# Reading an antibody interface on a SUF system protein

The starting design is an antibody Fv set against a helical surface of an FeS assembly SUF system protein from Ignavibacteriota. Every structure and binding effect here is a computed prediction, not a measurement.

Target: MRINYKQQQLIDDLFDHIKKKYPEIILKNLDVSPDDPEHIWINVIADMDEDKEIEMMEYSAELEADLLLDYGYRISIMPENPNAVYC

Starting design: VH: QVQLQESGPGLVKPSETLSLTCTVSGGSISDYQWSWIRQPPGKGLEWIGYIRSSGSTNYNPSLKSRVTISVDTAKNQFSLNLNSVTAADTAVYYCARRPVEQDSSGSENRAKAVWGQGTPVTVSS VL: DIVMTQSPLSLPVTPGEPASMSCRSSQSLLGSFGDDKLDWYLQKPGQSPQLLIYLASNRASGVSDRFSGSGSGTNFTLKISRVEAEDVGVYYCMQRLDGPATFGPGTKVDIK

A model of the two together, with the target as the first chain:
């Protein structure tokens, strides 16, 4: 996976914006979308209830859209909820 | 490369609806913001609104009650409808892709700012 | 709405000499990712606008290095190091921070 200096700066800034508002997230790793090799995933652990996770994802989606529209990079927060129940 | 072309009638009667279409060629409409801008004769540029490929829109508040922007991804087009026009809506209408430039090693795969040539529209009886 | 103002509104120039113009915004244009969301466009006579500078200071592809943008927050400047005849037209600044994008009134550059 190749990430240039500007991409790394934007990755760090996006995570910091989310972390500032949702301090419970923990950075897990970076990944590449299997469907798009230029789409970077920031995998985070998000120990929070479903309503808060939805709010966080909506907040992040607005910032992610700005990253694409202003800088041309697709970068997404990908939450993993350790408390999710699977039926 | 990516080209935008406005199309539609050049003359519209007062109180009717102005309808314009922008056709995108040389690229996909799927990932960007697509805007309409107008310029009355001898005056500056006025932003009308934009649409994302998701269908999400944002309109100039002074026009919001009369404007609708839509996208047709299958036709690679987006459109403007402006209702209840008056002589004040006489202008050259431009479609544009919001500027996205990068100064990284991957610049050849990034969107550039692109404007159509503009289409003059007159509102007259 | 973010109000954009430009000065001067009319800028007579002599080929070969430098030129400078200002743009001001009613509020900071600093984006969430550290860049000011301010673009400069040139509209040559009879043409559609063309992008010169994006995010306050970055030259668009194919734009001469005679053009430079600077400034931050609410104050921005476009400079032309050596004016050429083809630089004639109206220069607009535009903000794209949030809400409705807005243009300045333009600086009309003409040969003296």
């Amino acid at each position: 996976m190749r990430i240039n200096y500007k991409q790394q700066q934007l990755i760090d800034d996006l995570f910091d914006h989310i972390k500032k508002k949702y301090p419970e997230i923990i950075l897990k790793n970076l990944d590449v979308s299997p469907d798009d090799p230029e789409h970077i995933w920031i995998n985070v652990i998000a120990d929070m209830d479903e309503d808060k996770e939805i709010e966080m994802m909506e907040y992040s989606a607005e910032l992610e859209a700005d990253l694409l529209l202003d800088y041309g990079y697709r970068i997404s927060i990908m939450p993993e909820n350790p408390n999710a129940v699977y039926c | 490369q990516v080209q935008l072309q406005e199309s539609g009638p050049g003359l519209v009667k007062p109180s009717e609806t102005l309808s314009l279409t922008c056709t995108v060629s040389g690229g996909s409409i799927s990932d960007y913001q697509w805007s309409w801008i107008r310029q009355p004769p001898g005056k500056g540029l006025e932003w009308i609104g934009y649409i994302r490929s998701s269908g999400s829109t944002n309109y100039n508040p002074s026009l919001k009650s009369r404007v609708t922007i839509s996208v047709d991804t299958a036709k690679n087009q987006f459109s403007l409808n402006l209702n209840s026009v008056t002589a004040a809506d006489t202008a050259v209408y431009y479609c544009a892709r919001r500027p996205v430039e990068q100064d990284s090693s991957g610049s050849e795969n990034r969107a550039k700012a692109v404007w159509g040539q503009g289409t003059p529209v007159t509102v007259s009886s | 709405d973010i109000v954009m103002t430009q000065s001067p509104l009319s800028l007579p120039v002599t080929p070969g000499e430098p030129a400078s113009m200002s743009c001001r915004s009613s509020q900071s244009l600093l984006g969430s990712f550290g860049d000011d969301k301010l673009d400069w466009y040139l509209q040559k006579p009879g043409q559609s606008p063309q992008l010169l500078i994006y995010l306050a200071s970055n030259r668009a592809s194919g734009v001469s290095d005679r053009f430079s943008g600077s400034g931050s927050g609410t104050n921005f400047t476009l400079k032309i190091s050596r004016v050429e005849a083809e630089d004639v037209g109206v220069y607009y600044c535009m903000q794209r921070l949030d809400g409705p994008a807005t243009f300045g009134p333009g600086t009309k550059v003409d040969i003296k």

Numbering is sequential along each chain, and residues not marked heavy or light belong to the target. Light F33 rests among L10, D13, L14, L63, L67 and Y71, while light S32 meets H17 and light D35 and L55 meet Y71. Heavy R98, light K37 and light R96 form salt bridges with D70. Light K37 also pairs with D66, and heavy R52 with E62. Heavy Q33 and V100 lie against L69.

Each design is compared with the reference, the best design so far.

## The hydrophobic patch and the acidic helix

Would light F33R be preferred over the reference for engaging the target?

Prediction: No, the reference binds far better. The CDR-L1 phenylalanine covers a leucine-rich patch, and with arginine no reliable pose emerges. A charged side chain probably cannot replace that nonpolar packing.

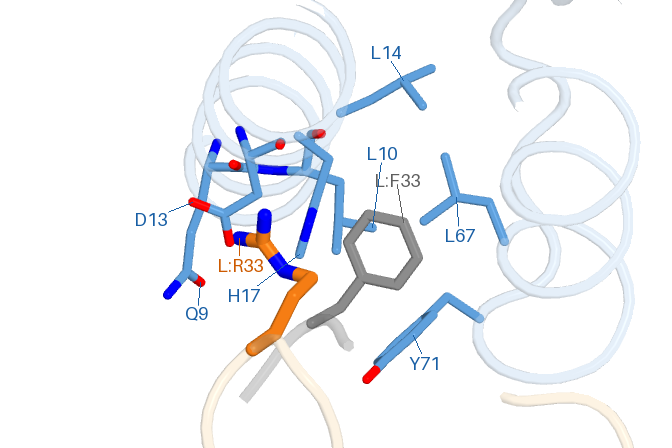
Light F33R overlaid on the earlier pose near L10, L14, L67 and Y71, with the old side chain gray, the new one orange and target residues blue. In every panel, a dashed line is a polar contact in that particular model; the text follows the consensus of the predictions, so the two can differ.

Would light R96L be a gain or a loss for binding?

Prediction: A large loss. Leucine cannot supply this CDR-L3 arginine's salt bridge to D70, which may explain why the complex no longer models convincingly.

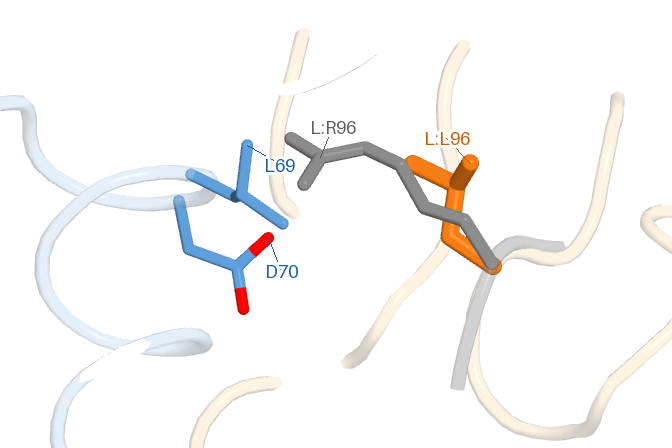
Light R96L overlaid on the earlier pose beside L69 and D70.

Would one anticipate heavy Y32L to bind less well than the reference?

Prediction: No, better binding is anticipated, and this design becomes the reference. Both side chains only graze L69 from CDR-H1, so the contacts do not explain the gain.

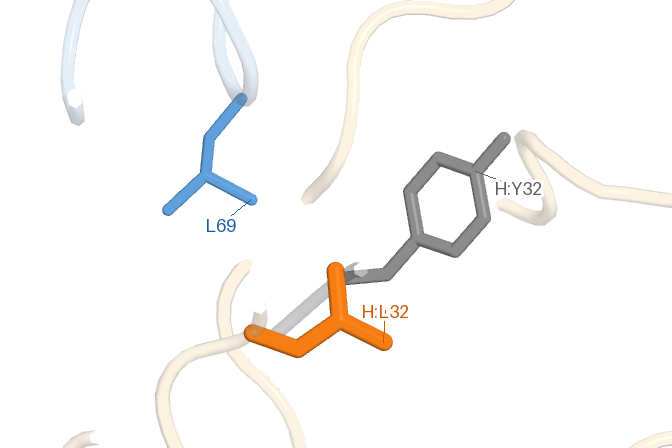
Heavy Y32L beside L69.

How does heavy R98K change affinity?

Prediction: It probably lowers it sharply. The CDR-H3 arginine bridges D66 and D70 and leans on L69, whereas lysine yields no dependable pose. The charge is unchanged, so arginine's reach and forked hydrogen-bonding head seem to matter.

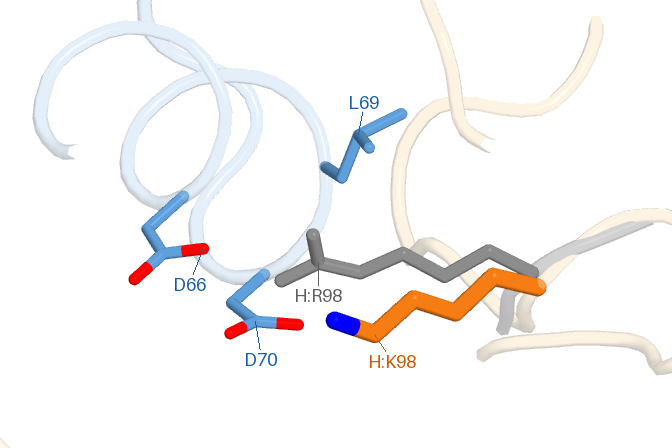
Heavy R98K overlaid on the earlier pose near D66, L69 and D70.

What does heavy R52K/light D35E/light L55A do to binding?

Prediction: Decline, and a steep one. In the reference, heavy R52 pairs with E62, light D35 hydrogen-bonds to Y71 and light L55 rests on D70. The mutant's placement is uncertain, and the loss cannot be assigned to any one mutation.

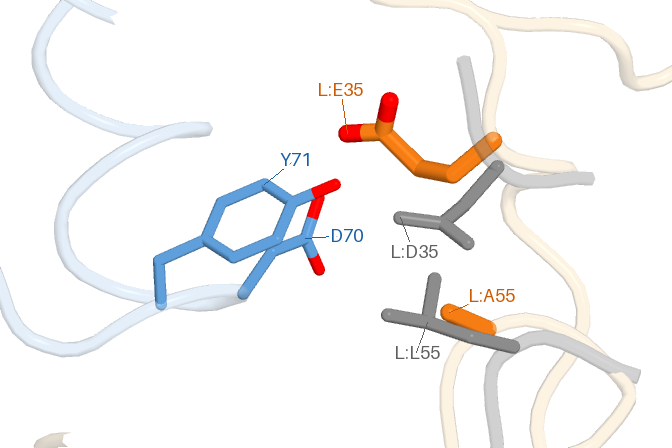
Light D35E/L55A near D70 and Y71.

## The rim of the site

Would swapping the reference for heavy Q102K improve our hit?

Prediction: Yes, binding improves, and the mutation is kept. Neither side chain holds a lasting contact from CDR-H3, though neighbouring heavy E101 now touches G72. A small loop shift or attraction to the acidic target could be responsible.

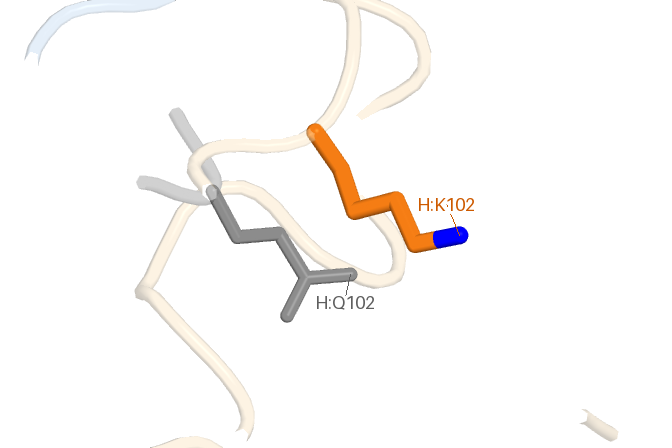
Heavy Q102K, with no target residue near enough to draw.

Would heavy D31Y/heavy S56R/light S32K be preferred over the reference?

Prediction: Yes, it binds better, and all three mutations carry forward. Heavy Y31 gives up a salt bridge with R74 and merely brushes L68 and L69. In CDR-H2, heavy R56 lies against E62, where serine made a hydrogen bond. Light K32 retains the backbone hydrogen bond to H17 and also reaches L63.

Elsewhere, heavy Q33 leaves L69, heavy R52 leaves A65 and light K37 loses D66. Added positive charge may help, but no mutation is tested alone.

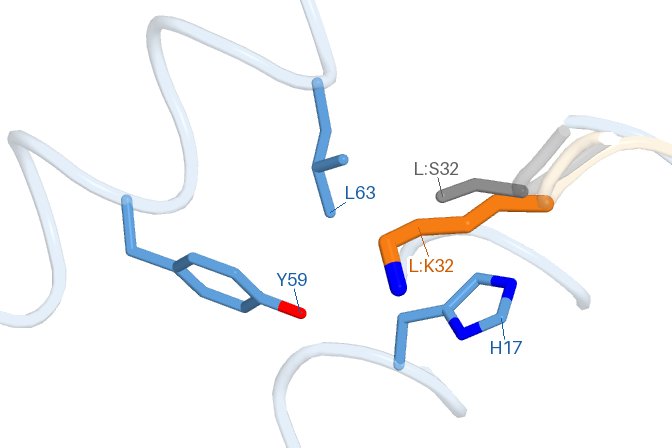
Light S32K near H17, Y59 and L63.

## Around L69 and Y71

Would heavy Y31F/heavy P99M/light L55F be a gain or a loss?

Prediction: Neither, so the reference stays. Both mutated heavy positions lose their faint contacts, while light F55 in CDR-L2 extends from D70 to Y71. Heavy Q33, V100 and N109 gain contacts, but heavy R98 loses D66 and L69, and heavy E101 loses a backbone hydrogen bond to L69. These shifts may cancel.

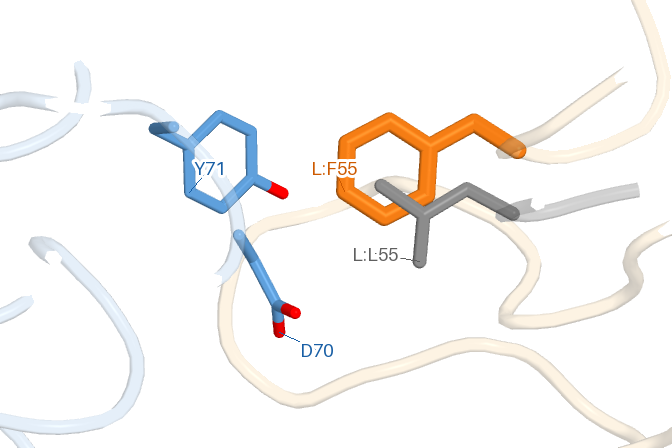
Light L55F beside D70 and Y71.

Would one anticipate light D35P to bind less well?

Prediction: Yes, much weaker binding is anticipated. Proline still touches Y71 but loses aspartate's hydrogen bond to it. Nearby light F33 also slips away from L10 and Y71, suggesting that proline distorts CDR-L1.

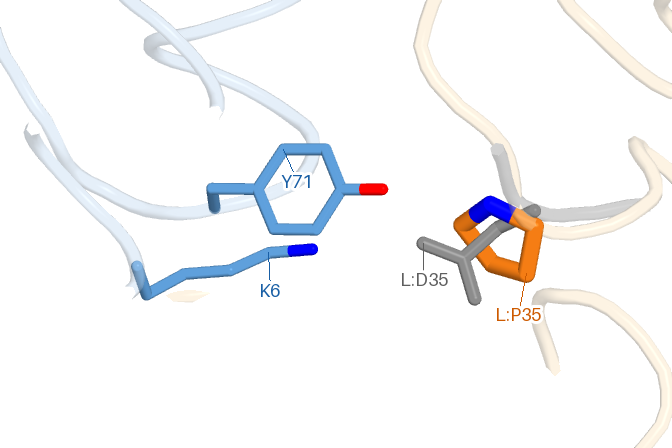
Light D35P near K6 and Y71.

How does heavy N109W change affinity?

Prediction: It probably leaves it about unchanged, and the mutation is set aside. Asparagine has no stable partner, whereas tryptophan spreads from CDR-H3 over Y71, G72 and Y73. Heavy Q33, R52 and V100 add packing too. Heavy R98 and E101 lose their L69 contacts, however, and the heavy R98 bridge to D66 breaks, perhaps offsetting the new surface.

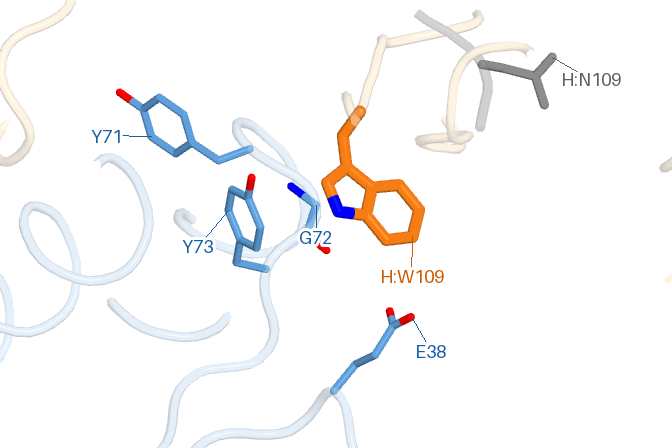
Heavy N109W near E38, Y71, G72 and Y73, with the old binder overlaid on the new pose.

## CDR-L1 and the heavy-chain loops

What does light K32N/F33V/L55K do to binding?

Prediction: Decline, by a wide margin. These positions had covered H17, the leucine patch and D70, and the mutant finds no trustworthy pose. Valine may be too small to replace phenylalanine, though the other mutations could contribute.

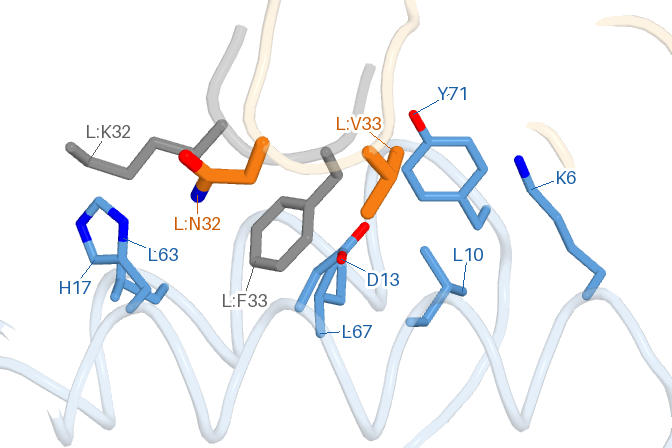
Light K32N/F33V near L10, H17, L63, L67 and Y71.

Would swapping the reference for heavy S30R improve our hit?

Prediction: No, binding is comparable and the reference stays. Neither residue engages the target consistently from this CDR-H1 position, so extra positive charge does not seem to help just anywhere.

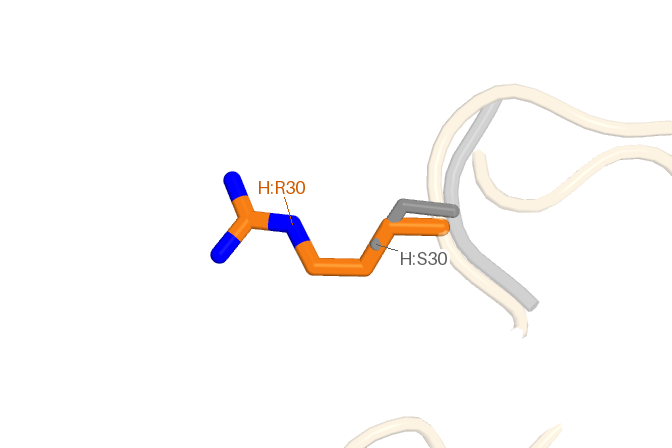
Heavy S30R, with no target residue within drawing range.

Would heavy V100M be preferred over the reference?

Prediction: No, neither binds better, and valine stays. The longer methionine turns a glancing contact with L69 into real packing, but heavy E101 loses G72, possibly making an even trade.

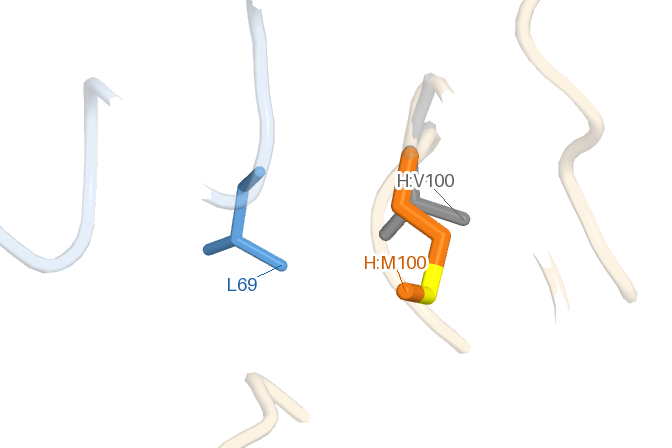
Heavy V100M beside L69.

Would heavy P99F/V100M/N109W be a gain or a loss?

Prediction: A gain, and this becomes the reference. Heavy F99 loses proline's faint contacts with L69 and D70. Heavy M100 now stretches from L69 to G72, and heavy W109 covers Y71, G72 and Y73. Heavy L32 and Q33 settle on L68 and L69. Heavy R98 exchanges its D66 bridge and L69 packing for a hydrogen bond to the L69 backbone, while heavy E101 loses its own bond there.

Heavy V100M and N109W are each neutral alone. Replacing proline may let CDR-H3 seat them better, but heavy P99F is never isolated, and the other two might simply work as a pair.

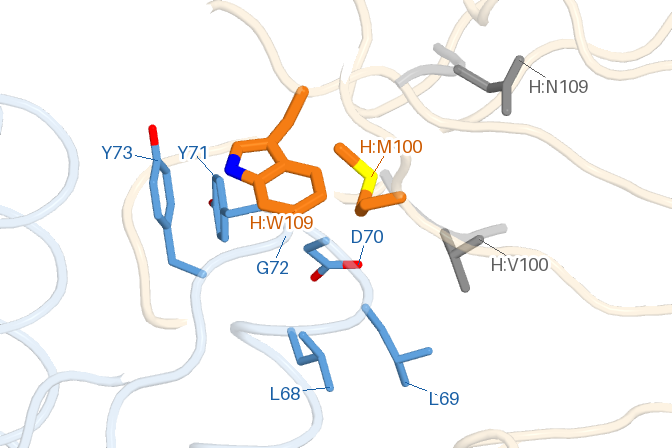
Heavy V100M/N109W along L68, L69, D70, Y71, G72 and Y73.

## The light chain at D70

Would one anticipate light D35E/K37L/Y54R to bind less well?

Prediction: Yes, far weaker binding is anticipated. Light E35 preserves aspartate's contacts with K6 and Y71. Light R54, in the framework, hydrogen-bonds to the backbone of D70, which tyrosine only skimmed. Light L37, however, cannot form lysine's salt bridge with D70. That missing bridge is the likeliest cause, although it is not tested separately.

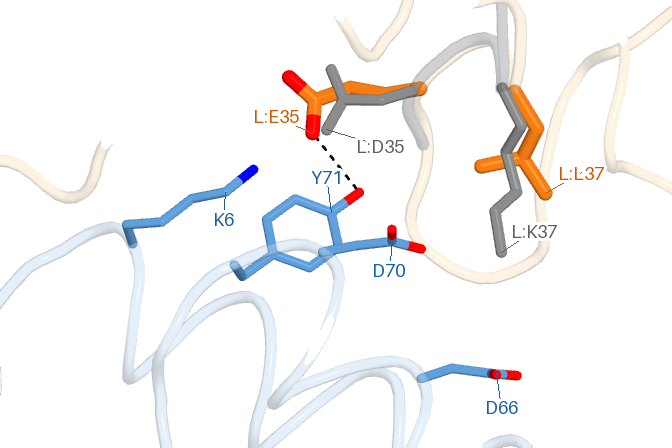
Light D35E/K37L near K6, D66, D70 and Y71.

## What the target wants

The best design carries heavy D31Y/Y32L/S56R/P99F/V100M/Q102K/N109W and light S32K. It is predicted to bind far better than the start, with a confidently modelled interface.

Best design: VH: QVQLQESGPGLVKPSETLSLTCTVSGGSISYLQWSWIRQPPGKGLEWIGYIRSSGRTNYNPSLKSRVTISVDTAKNQFSLNLNSVTAADTAVYYCARRFMEKDSSGSEWRAKAVWGQGTPVTVSS VL: DIVMTQSPLSLPVTPGEPASMSCRSSQSLLGKFGDDKLDWYLQKPGQSPQLLIYLASNRASGVSDRFSGSGSGTNFTLKISRVEAEDVGVYYCMQRLDGPATFGPGTKVDIK

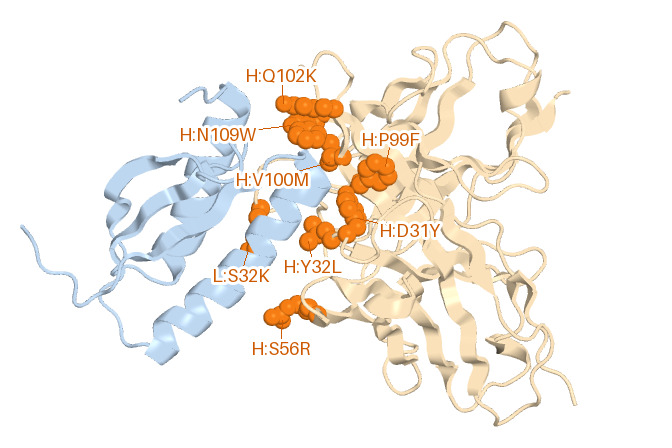
The final complex, with the target pale blue, the binder pale orange and side chains that differ from the start as orange spheres.

The predictions favor phenylalanine at light 33 on the leucine patch, beside light D35, which holds Y71 and K6. They favor basic residues around D70: arginine at heavy 98 and light 96, and probably lysine at light 37. In the best design, heavy R52 and R56 pair with E62, heavy K102 with E38, and light K32 lies against H17. Bulky side chains at heavy 100 and 109 cover L69 through Y73, with a predicted benefit only in the combination that includes heavy F99.

They argue against charge at light 33, proline at light 35, removing a salt bridge to D70, and treating lysine as interchangeable with heavy R98.